Nanobody substitutions against an AraC family regulator

The target, an AraC family transcriptional regulator from Cytophagales (possibly a single domain of it): MKLLSITDFKDYSFDKKCDVVTIYSNYIMHREFPNGKAYLYHTGSFFIEVLYSSLHRKIQTINAFDDVRMLAPYAETVSLADLNF

The starting binder, a 116-residue nanobody: EVKLVESGGGLVQPGGSLRLSCAASGSLSRFFIVGWYRQTPGKQRDLVADILNSGNTNYGDSVKGRFTISRDNTKNTVYLQMNSLKPEDTAVYYCYGLYSSNRDYWGQGTQVTVSS

Predicted starting complex, target first:
Amino acid sequence: MKLLSITDFKDYSFDKKCDVVTIYSNYIMHREFPNGKAYLYHTGSFFIEVLYSSLHRKIQTINAFDDVRMLAPYAETVSLADLNF
Amino acid sequence: EVKLVESGGGLVQPGGSLRLSCAASGSLSRFFIVGWYRQTPGKQRDLVADILNSGNTNYGDSVKGRFTISRDNTKNTVYLQMNSLKPEDTAVYYCYGLYSSNRDYWGQGTQVTVSS
């Protein structure tokens, strides 16, 4: 299986992004907010954050990033050793 | 063509147990999240429990420690083990799934009644 580039992923349709999340990525963790959750995944090359609205029961956004500073909202609940950097 | 079918509801005494099953007609791994909601007449469906395709689980506060959601991908089935049942757990229980591409599916519902 080829490694997917973040640039290619960002150009994918919403449907194709959903398939990458469900089929070709690994769940890491989530964080809570009042009406939903942010789910964090990794593809082997980059991270994907899925914002899920529990109020509407819909995926609101799918955002990809490879900058580890974007992990800051998750850092309080994650040991770096557990992430296998 | 995607379909969710519940089974296992019924009448049970307080303190008893039931196990609900939800069979998916397609691959369970294609659902982003699957779970159970429950509804009493005149109210909105409330989250009971859900489980991601990765196995991560979430529970409503009123059922934590008493209910356990699990999945068996080889049988394309999601289970809800309901222990220490209380009269307030009486409701119609619906299987729910968010399929890839933001399509939601609901089962037909199964009645759970907890009464002495």
């Amino acid at each position: 299986m080829k490694l997917l580039s973040i640039t290619d992923f960002k150009d994918y349709s919403f449907d194709k992004k959903c398939d990458v999340v469900t089929i070709y990525s690994n769940y890491i963790m989530h964080r809570e907010f009042p009406n939903g959750k942010a789910y964090l995944y990794h593809t082997g090359s980059f991270f994907i954050e899925v914002l899920y609205s529990s109020l509407h029961r819909k995926i609101q956004t799918i955002n990809a990033f490879d900058d580890v500073r974007m992990l800051a909202p998750y850092a309080e609940t994650v040991s770096l050793a557990d992430l296998n950097f | 063509e995607v379909k969710l079918v519940e089974s296992g509801g019924g009448l049970v005494q307080p303190g008893g147990s039931l196990r609900l099953s939800c069979a998916a007609s397609g691959s369970l791994s294609r659902f982003f999240i699957v779970g159970w909601y429950r509804q009493t007449p005149g109210k909105q469906r409330d989250l009971v429990a859900d489980i991601l395709n990765s196995g991560n689980t979430n529970y409503g506060d009123s059922v934590k420690g008493r209910f356990t959601i699990s999945r068996d991908n080889t049988k394309n089935t999601v289970y809800l083990q309901m222990n220490s049942l209380k009269p307030e757990d009486t409701a119609v229980y619906y299987c729910y799934g968010l399929y890839s591409s933001n399509r939601d599916y609901w089962g037909q519902g199964t009645q759970v009644t907890v009464s002495s």

The site on the target combines a helical stretch, including F14, D15, D19, V21, T22 and I23, with strands bearing Y27, Y39, Y41, V50, Y52, R57, K58 and I59. The nanobody meets it with its CDR loops and with framework residues Y37 and W106. Numbering runs sequentially along each chain and follows no antibody scheme.

All structures and effects on binding here are computed, judged from a model of the interface, and none is measured. Each design adds substitutions to the incumbent, the best binder so far, and is compared with it.

Q: In CDR3, Y96 lies against the target's R57 and hydrogen-bonds to its backbone, while S101 hydrogen-bonds to the target's D15. What do Y96K and S101D do together?

A: Predicted affinity decreases sharply, and the starting binder remains the incumbent. The model cannot place this design reliably. Each substitution would bring like charges together, lysine by R57 and aspartate by D15, so either could be responsible.

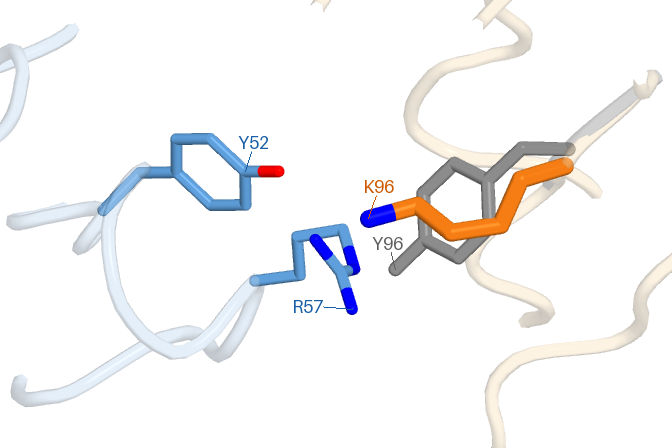
Y96K laid onto the earlier pose near target Y52 and R57, with the old side chain gray, the new one orange and target residues blue. In every panel, a dashed line is a polar contact in that particular model; the text counts only contacts that most of the models share.

Q: N58 in CDR2 only grazes the target's K37. How does N58D fare?

A: It is predicted to be harmless but no improvement, and is not kept. The aspartate forms a salt bridge with K37 but also sits near the target's acidic E32, so attraction and repulsion may offset each other. The binder's R30 also loses contact with the target's I23.

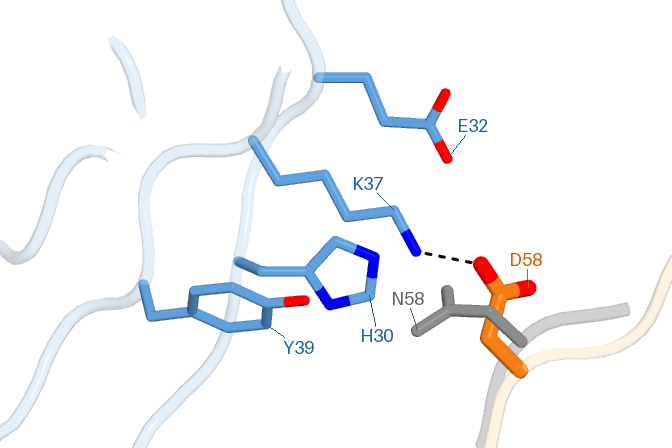
N58D with target H30, E32, K37 and Y39.

Q: N53 in CDR2 hydrogen-bonds to the backbone of the target's T22, and S100 in CDR3 brushes the target's C18 and D19. What follows from N53S with S100R?

A: The pair is expected to enhance affinity, and this design becomes the incumbent. S53 rests against T22 without the hydrogen bond, and R100 forms salt bridges with the target's D15 and D19. The binder's D104 gains a salt bridge to the target's K58, while its R30 leaves the target's I23. Arginine suits the acidic helix, but its share of the gain cannot be separated from the serine's.

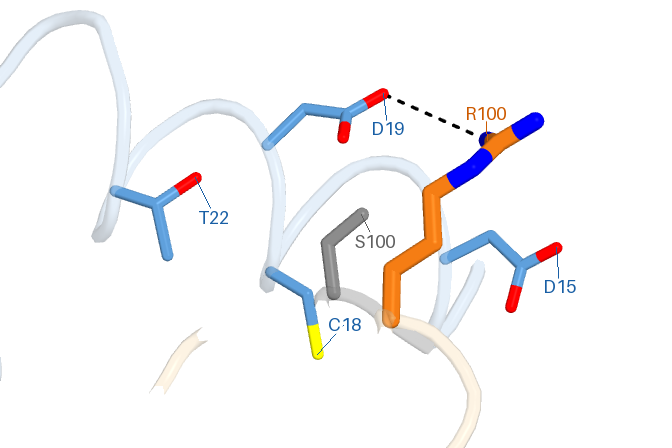
S100R with target D15, C18, D19 and T22.

Q: S53 now sits against the target's T22. What happens with S53Y?

A: Predicted affinity decreases steeply, so serine stays. The tyrosine touches the target's V21, T22 and Y41 and hydrogen-bonds to the V21 backbone. However, the binder's R30 loses its salt bridge to the target's D19, and its F32 loses V21 and T22. The large ring seems to make its contacts by displacing CDR1.

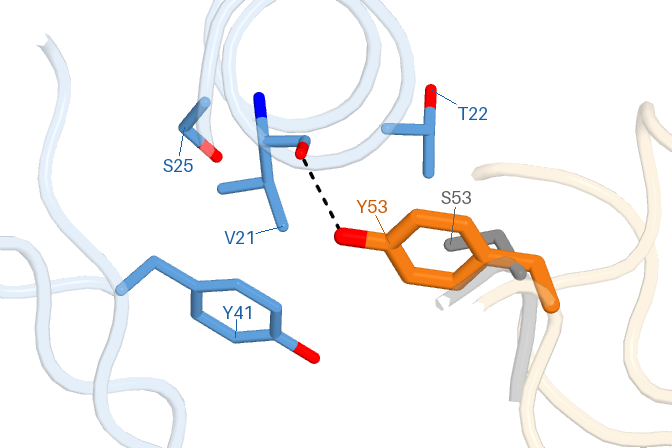
S53Y with target V21, T22, S25 and Y41.

Q: D104 in CDR3 forms a salt bridge with the target's K58. What is the effect of D104E?

A: Predicted affinity is about level, and the incumbent stands. The longer glutamate gives up the bridge and only skims the target's H56 and R57. The binder's N102 loses its contact with the target's F14 and a hydrogen bond to K58, while its S101 gains one to the target's D15 backbone. The bridge appears dispensable.

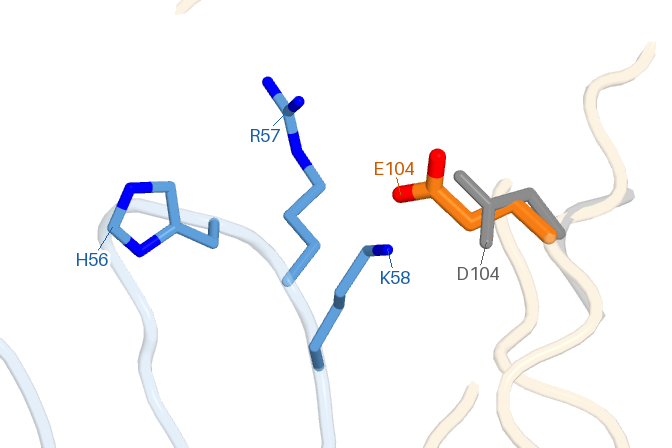
D104E with target H56, R57 and K58.

Q: L52 in CDR2 touches the target's Y39. N102 in CDR3 nestles against the target's F14, K58 and I59, with backbone-mediated hydrogen bonds to K58 and I59. What about L52W plus N102W?

A: The combination is predicted to be very harmful and is discarded. No trustworthy bound arrangement emerges. Tryptophan may be too bulky at either position or at both.

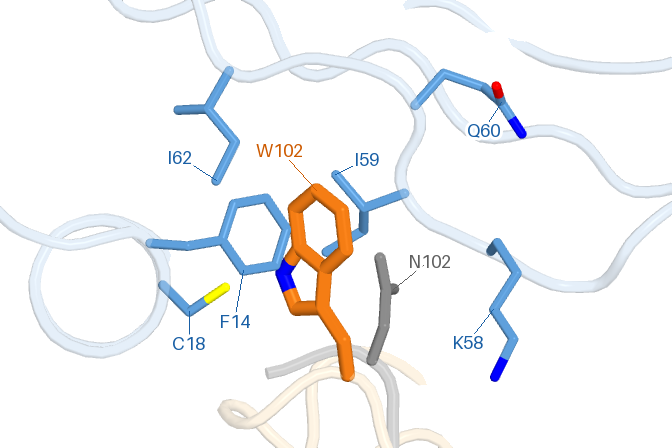
N102W laid onto the earlier pose near target F14, C18, K58, I59, Q60 and I62.

Q: L52 still contacts the target's Y39. How does L52I compare?

A: Predicted affinity increases, making this the new incumbent. Isoleucine reaches the target's Y27 as well as Y39, and the binder's R100 picks up the target's C18. The side chain has the same size but branches nearer the backbone, which probably fits these aromatic rings better.

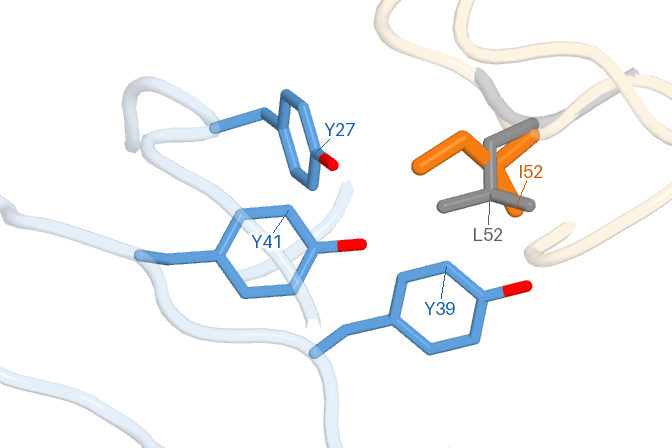
L52I with target Y27, Y39 and Y41.

Q: F32 in CDR1 sits among the target's V21, T22, Y39, Y41, V50, Y52 and I59. What does F32W do?

A: It is expected to reduce affinity greatly, and phenylalanine is retained. Tryptophan keeps much of the pocket and hydrogen-bonds to Y41, but loses V21. The binder's S29 and S101 also lose backbone hydrogen bonds to the target's T22 and D15, respectively. The larger ring likely shifts the binder away from the helix.

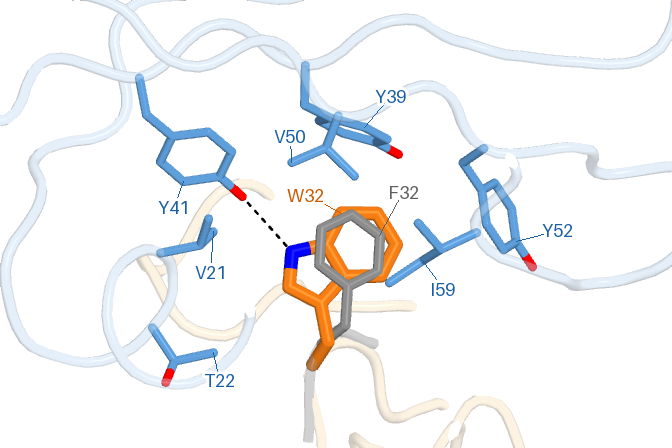
F32W with target V21, T22, Y39, Y41, V50, Y52 and I59.

Q: The binder's S53 rests on the target's T22. What comes of S53V?

A: This substitution is predicted to be harmful and is dropped. Valine still touches T22, but the binder's F32 no longer does. As with tyrosine, a side chain bulkier than serine seems to interfere with the seating of CDR1.

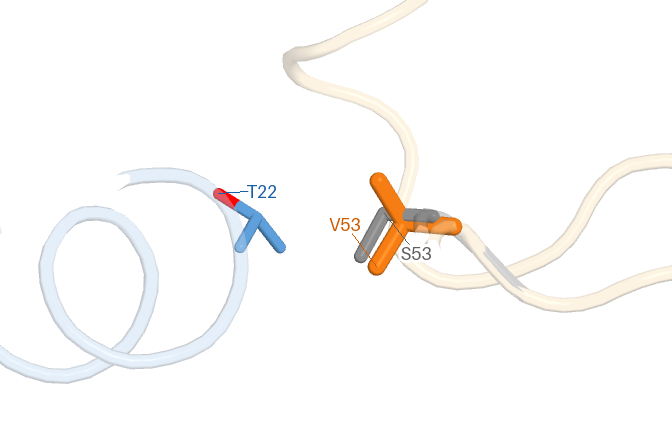
S53V with target T22.

Q: In CDR2, N56 leans on the target's Y27, and N58 makes glancing contact with the target's K37. How do N56S and N58D perform together?

A: Predicted affinity hardly moves, so neither is adopted. S56 keeps the Y27 contact, and D58 lies against K37 and forms a salt bridge with it. This part of the loop appears tolerant of small polar substitutions.

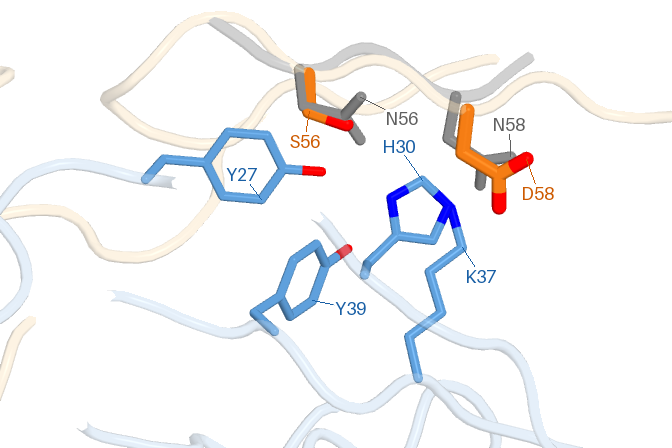
N56S and N58D with target Y27, H30, K37 and Y39.

Q: N102 touches the target's F14, K58 and I59 and hydrogen-bonds with the latter pair. What is the result of N102Y?

A: Predicted affinity decreases, and asparagine stays. The tyrosine makes no consistent contact with the target. A compact polar side chain can bond to the exposed backbone of a strand, whereas the ring probably cannot fit in the same place.

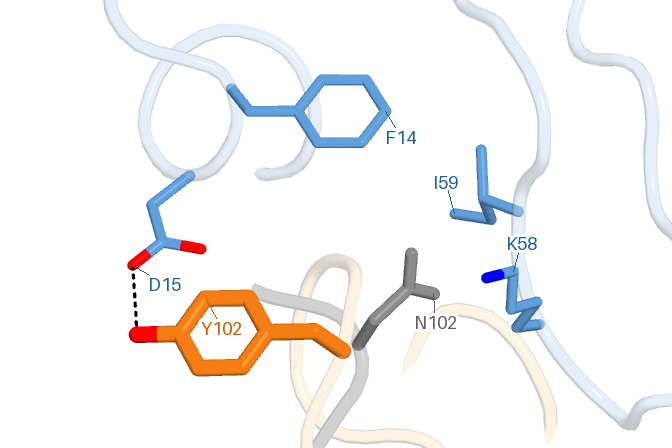
N102Y with target F14, D15, K58 and I59.

Q: R30 in CDR1 forms a salt bridge with the target's D19, and S54 in CDR2 touches the target's Y27. What do R30Q and S54T bring?

A: Together they are expected to reduce affinity, and the incumbent holds. The neutral Q30 only brushes the target's D19 and T22, while T54 keeps its contact with Y27. The lost charge pair is the likelier cause, although neither substitution is tested alone.

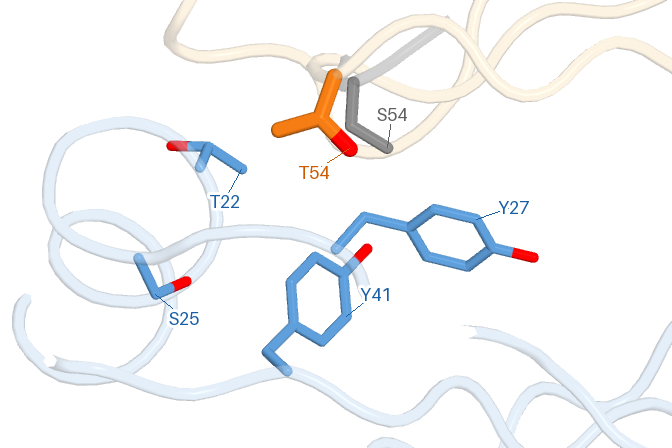
S54T with target T22, S25, Y27 and Y41.

Q: The backbone of S29 in CDR1 hydrogen-bonds to the target's T22. How does S29H turn out?

A: It is predicted to be harmless, without a gain, and is left out. Histidine preserves the bond and adds contact with the target's I23. A bond made through the main chain can survive a new side chain, which may explain the tolerance.

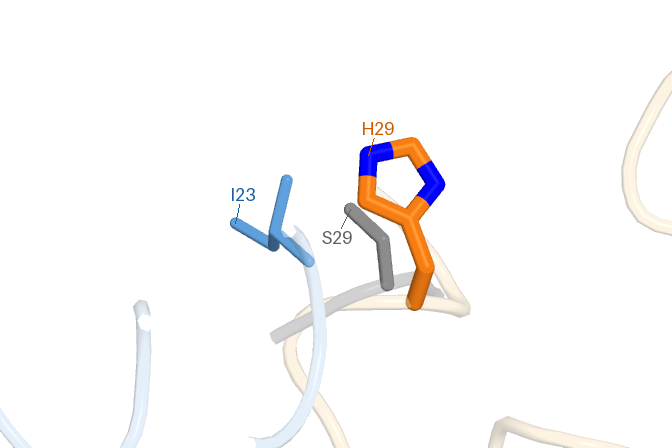
S29H with target I23.

Q: F32 occupies the pocket lined by the target's V21, T22, Y39, Y41, V50, Y52 and I59. What happens with F32Y?

A: A large decrease in affinity is predicted, and the design is set aside. Tyrosine loses T22 and Y41. The binder's Y96 also loses its hydrogen bond to the target's R57, and its R100 leaves the target's C18. Taken with the tryptophan result, this suggests a snug, largely hydrophobic pocket with no room even for a hydroxyl.

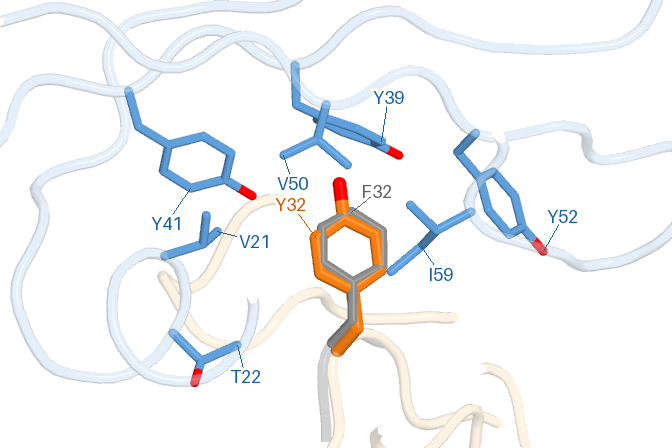
F32Y with target V21, T22, Y39, Y41, V50, Y52 and I59.

Q: S101 hydrogen-bonds to the target's D15 through both side chain and backbone. What does S101G do?

A: It is predicted to be helpful, and the design takes over as incumbent. Glycine only lightly touches the target's F14, D15 and C18, and the binder's R100 loses C18. The contacts do not explain the gain. Glycine may allow a more comfortable turn between R100 and N102.

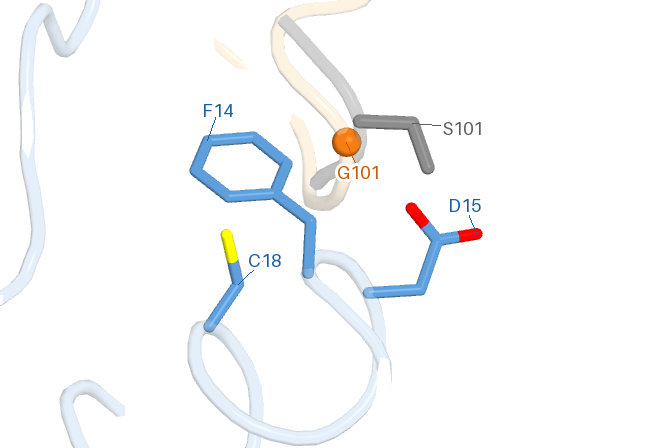
S101G with target F14, D15 and C18.

Q: I33 in CDR1 lies against the target's Y52. How does I33L fare?

A: Predicted affinity is essentially unchanged, and isoleucine remains. Leucine makes the same contact, so either hydrophobic shape seems to serve here.

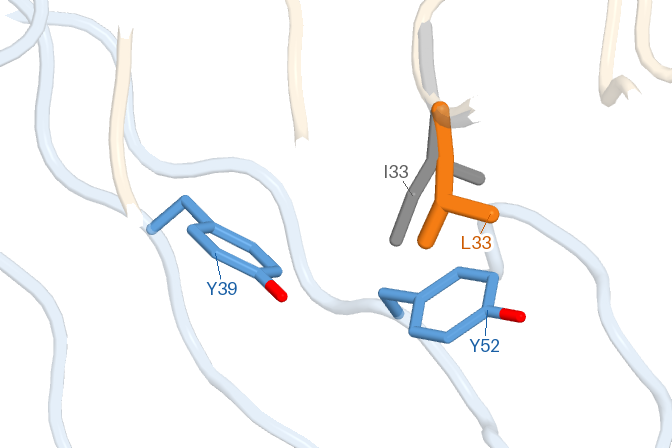
I33L with target Y39 and Y52.

Q: F31 in CDR1 grazes the target's T22, and N102 holds its contacts with the target's F14, K58 and I59. What follows from F31S with N102V?

A: The pair is expected to reduce affinity substantially and is not carried forward. S31 still grazes T22, but V102 keeps only F14. The binder's Y96 loses its hydrogen bond to the target's R57, and its D104 loses the bridge to K58, amid smaller contact shifts. Valine's side chain cannot hydrogen-bond, which may loosen CDR3, though F31S could also contribute.

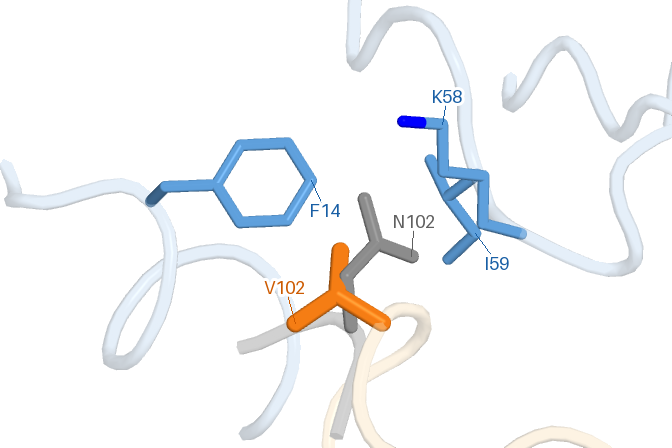
N102V with target F14, K58 and I59.

Q: L98 in CDR3 fits against the target's Y52, K58 and I59. What is the effect of L98R?

A: It is predicted to be severely harmful, so leucine stays. The model finds no dependable binding position. Arginine would put a long, positive side chain into a hydrophobic spot beside the target's R57 and K58, likely a mismatch of both shape and charge.

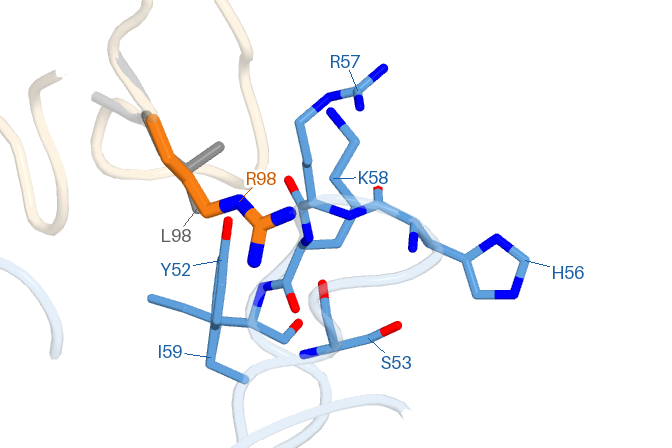
L98R laid onto the earlier pose near target Y52, S53, H56, R57, K58 and I59.

Q: N58 remains in faint contact with the target's K37. What does N58D do in the present incumbent?

A: It is expected to leave affinity about the same and is not taken up. The salt bridge to K37 forms again. Since no design carrying D58 improves, a charge pair at this edge of the site seems to add little.

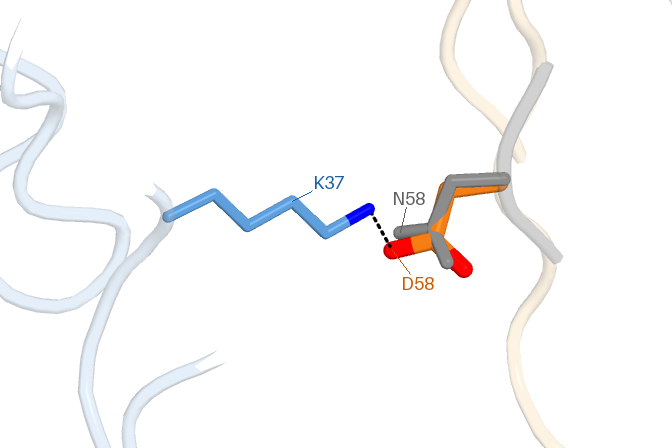
N58D with target K37.

The best design overall carries L52I, N53S, S100R and S101G. Its interface is modelled with confidence, and its predicted affinity is far higher than that of the starting binder.

Its sequence: EVKLVESGGGLVQPGGSLRLSCAASGSLSRFFIVGWYRQTPGKQRDLVADIISSGNTNYGDSVKGRFTISRDNTKNTVYLQMNSLKPEDTAVYYCYGLYRGNRDYWGQGTQVTVSS

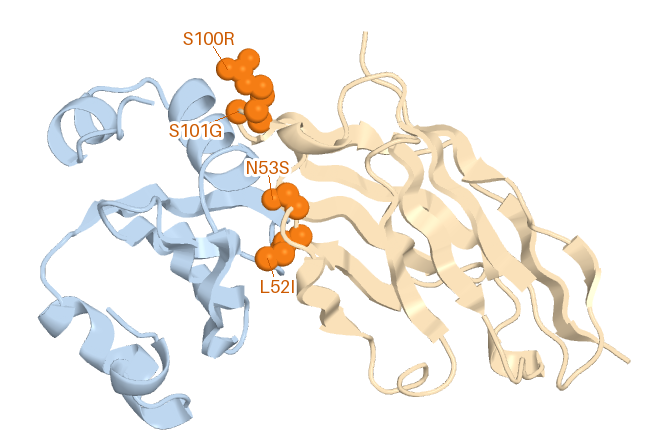
The whole final complex, with the target pale blue, the binder pale orange and side chains that differ from the start as orange spheres.

The predictions favor a binder with a closely fitted hydrophobic centre: phenylalanine at 32 in the pocket around the target's V21, Y39, V50 and I59, leucine at 98 against the target's Y52 and I59, and isoleucine at 52 on the target's Y27 and Y39. On one flank, they favor arginines at 30 and 100 facing the acidic helix, with glycine at 101. On the other, they favor asparagine at 102 and tyrosine at 96, bonding to the target's backbone from R57 to I59. Support for R30, Y96 and R100 comes from paired substitutions and is less certain.

Binder positions 29, 33, 56, 58 and 104 tolerate the substitutions tried, with no predicted benefit. The predictions argue against larger rings at 32, tyrosine or valine in place of the small serine at 53, aromatic or hydrophobic replacements at 102, and charges that match those of the facing target surface.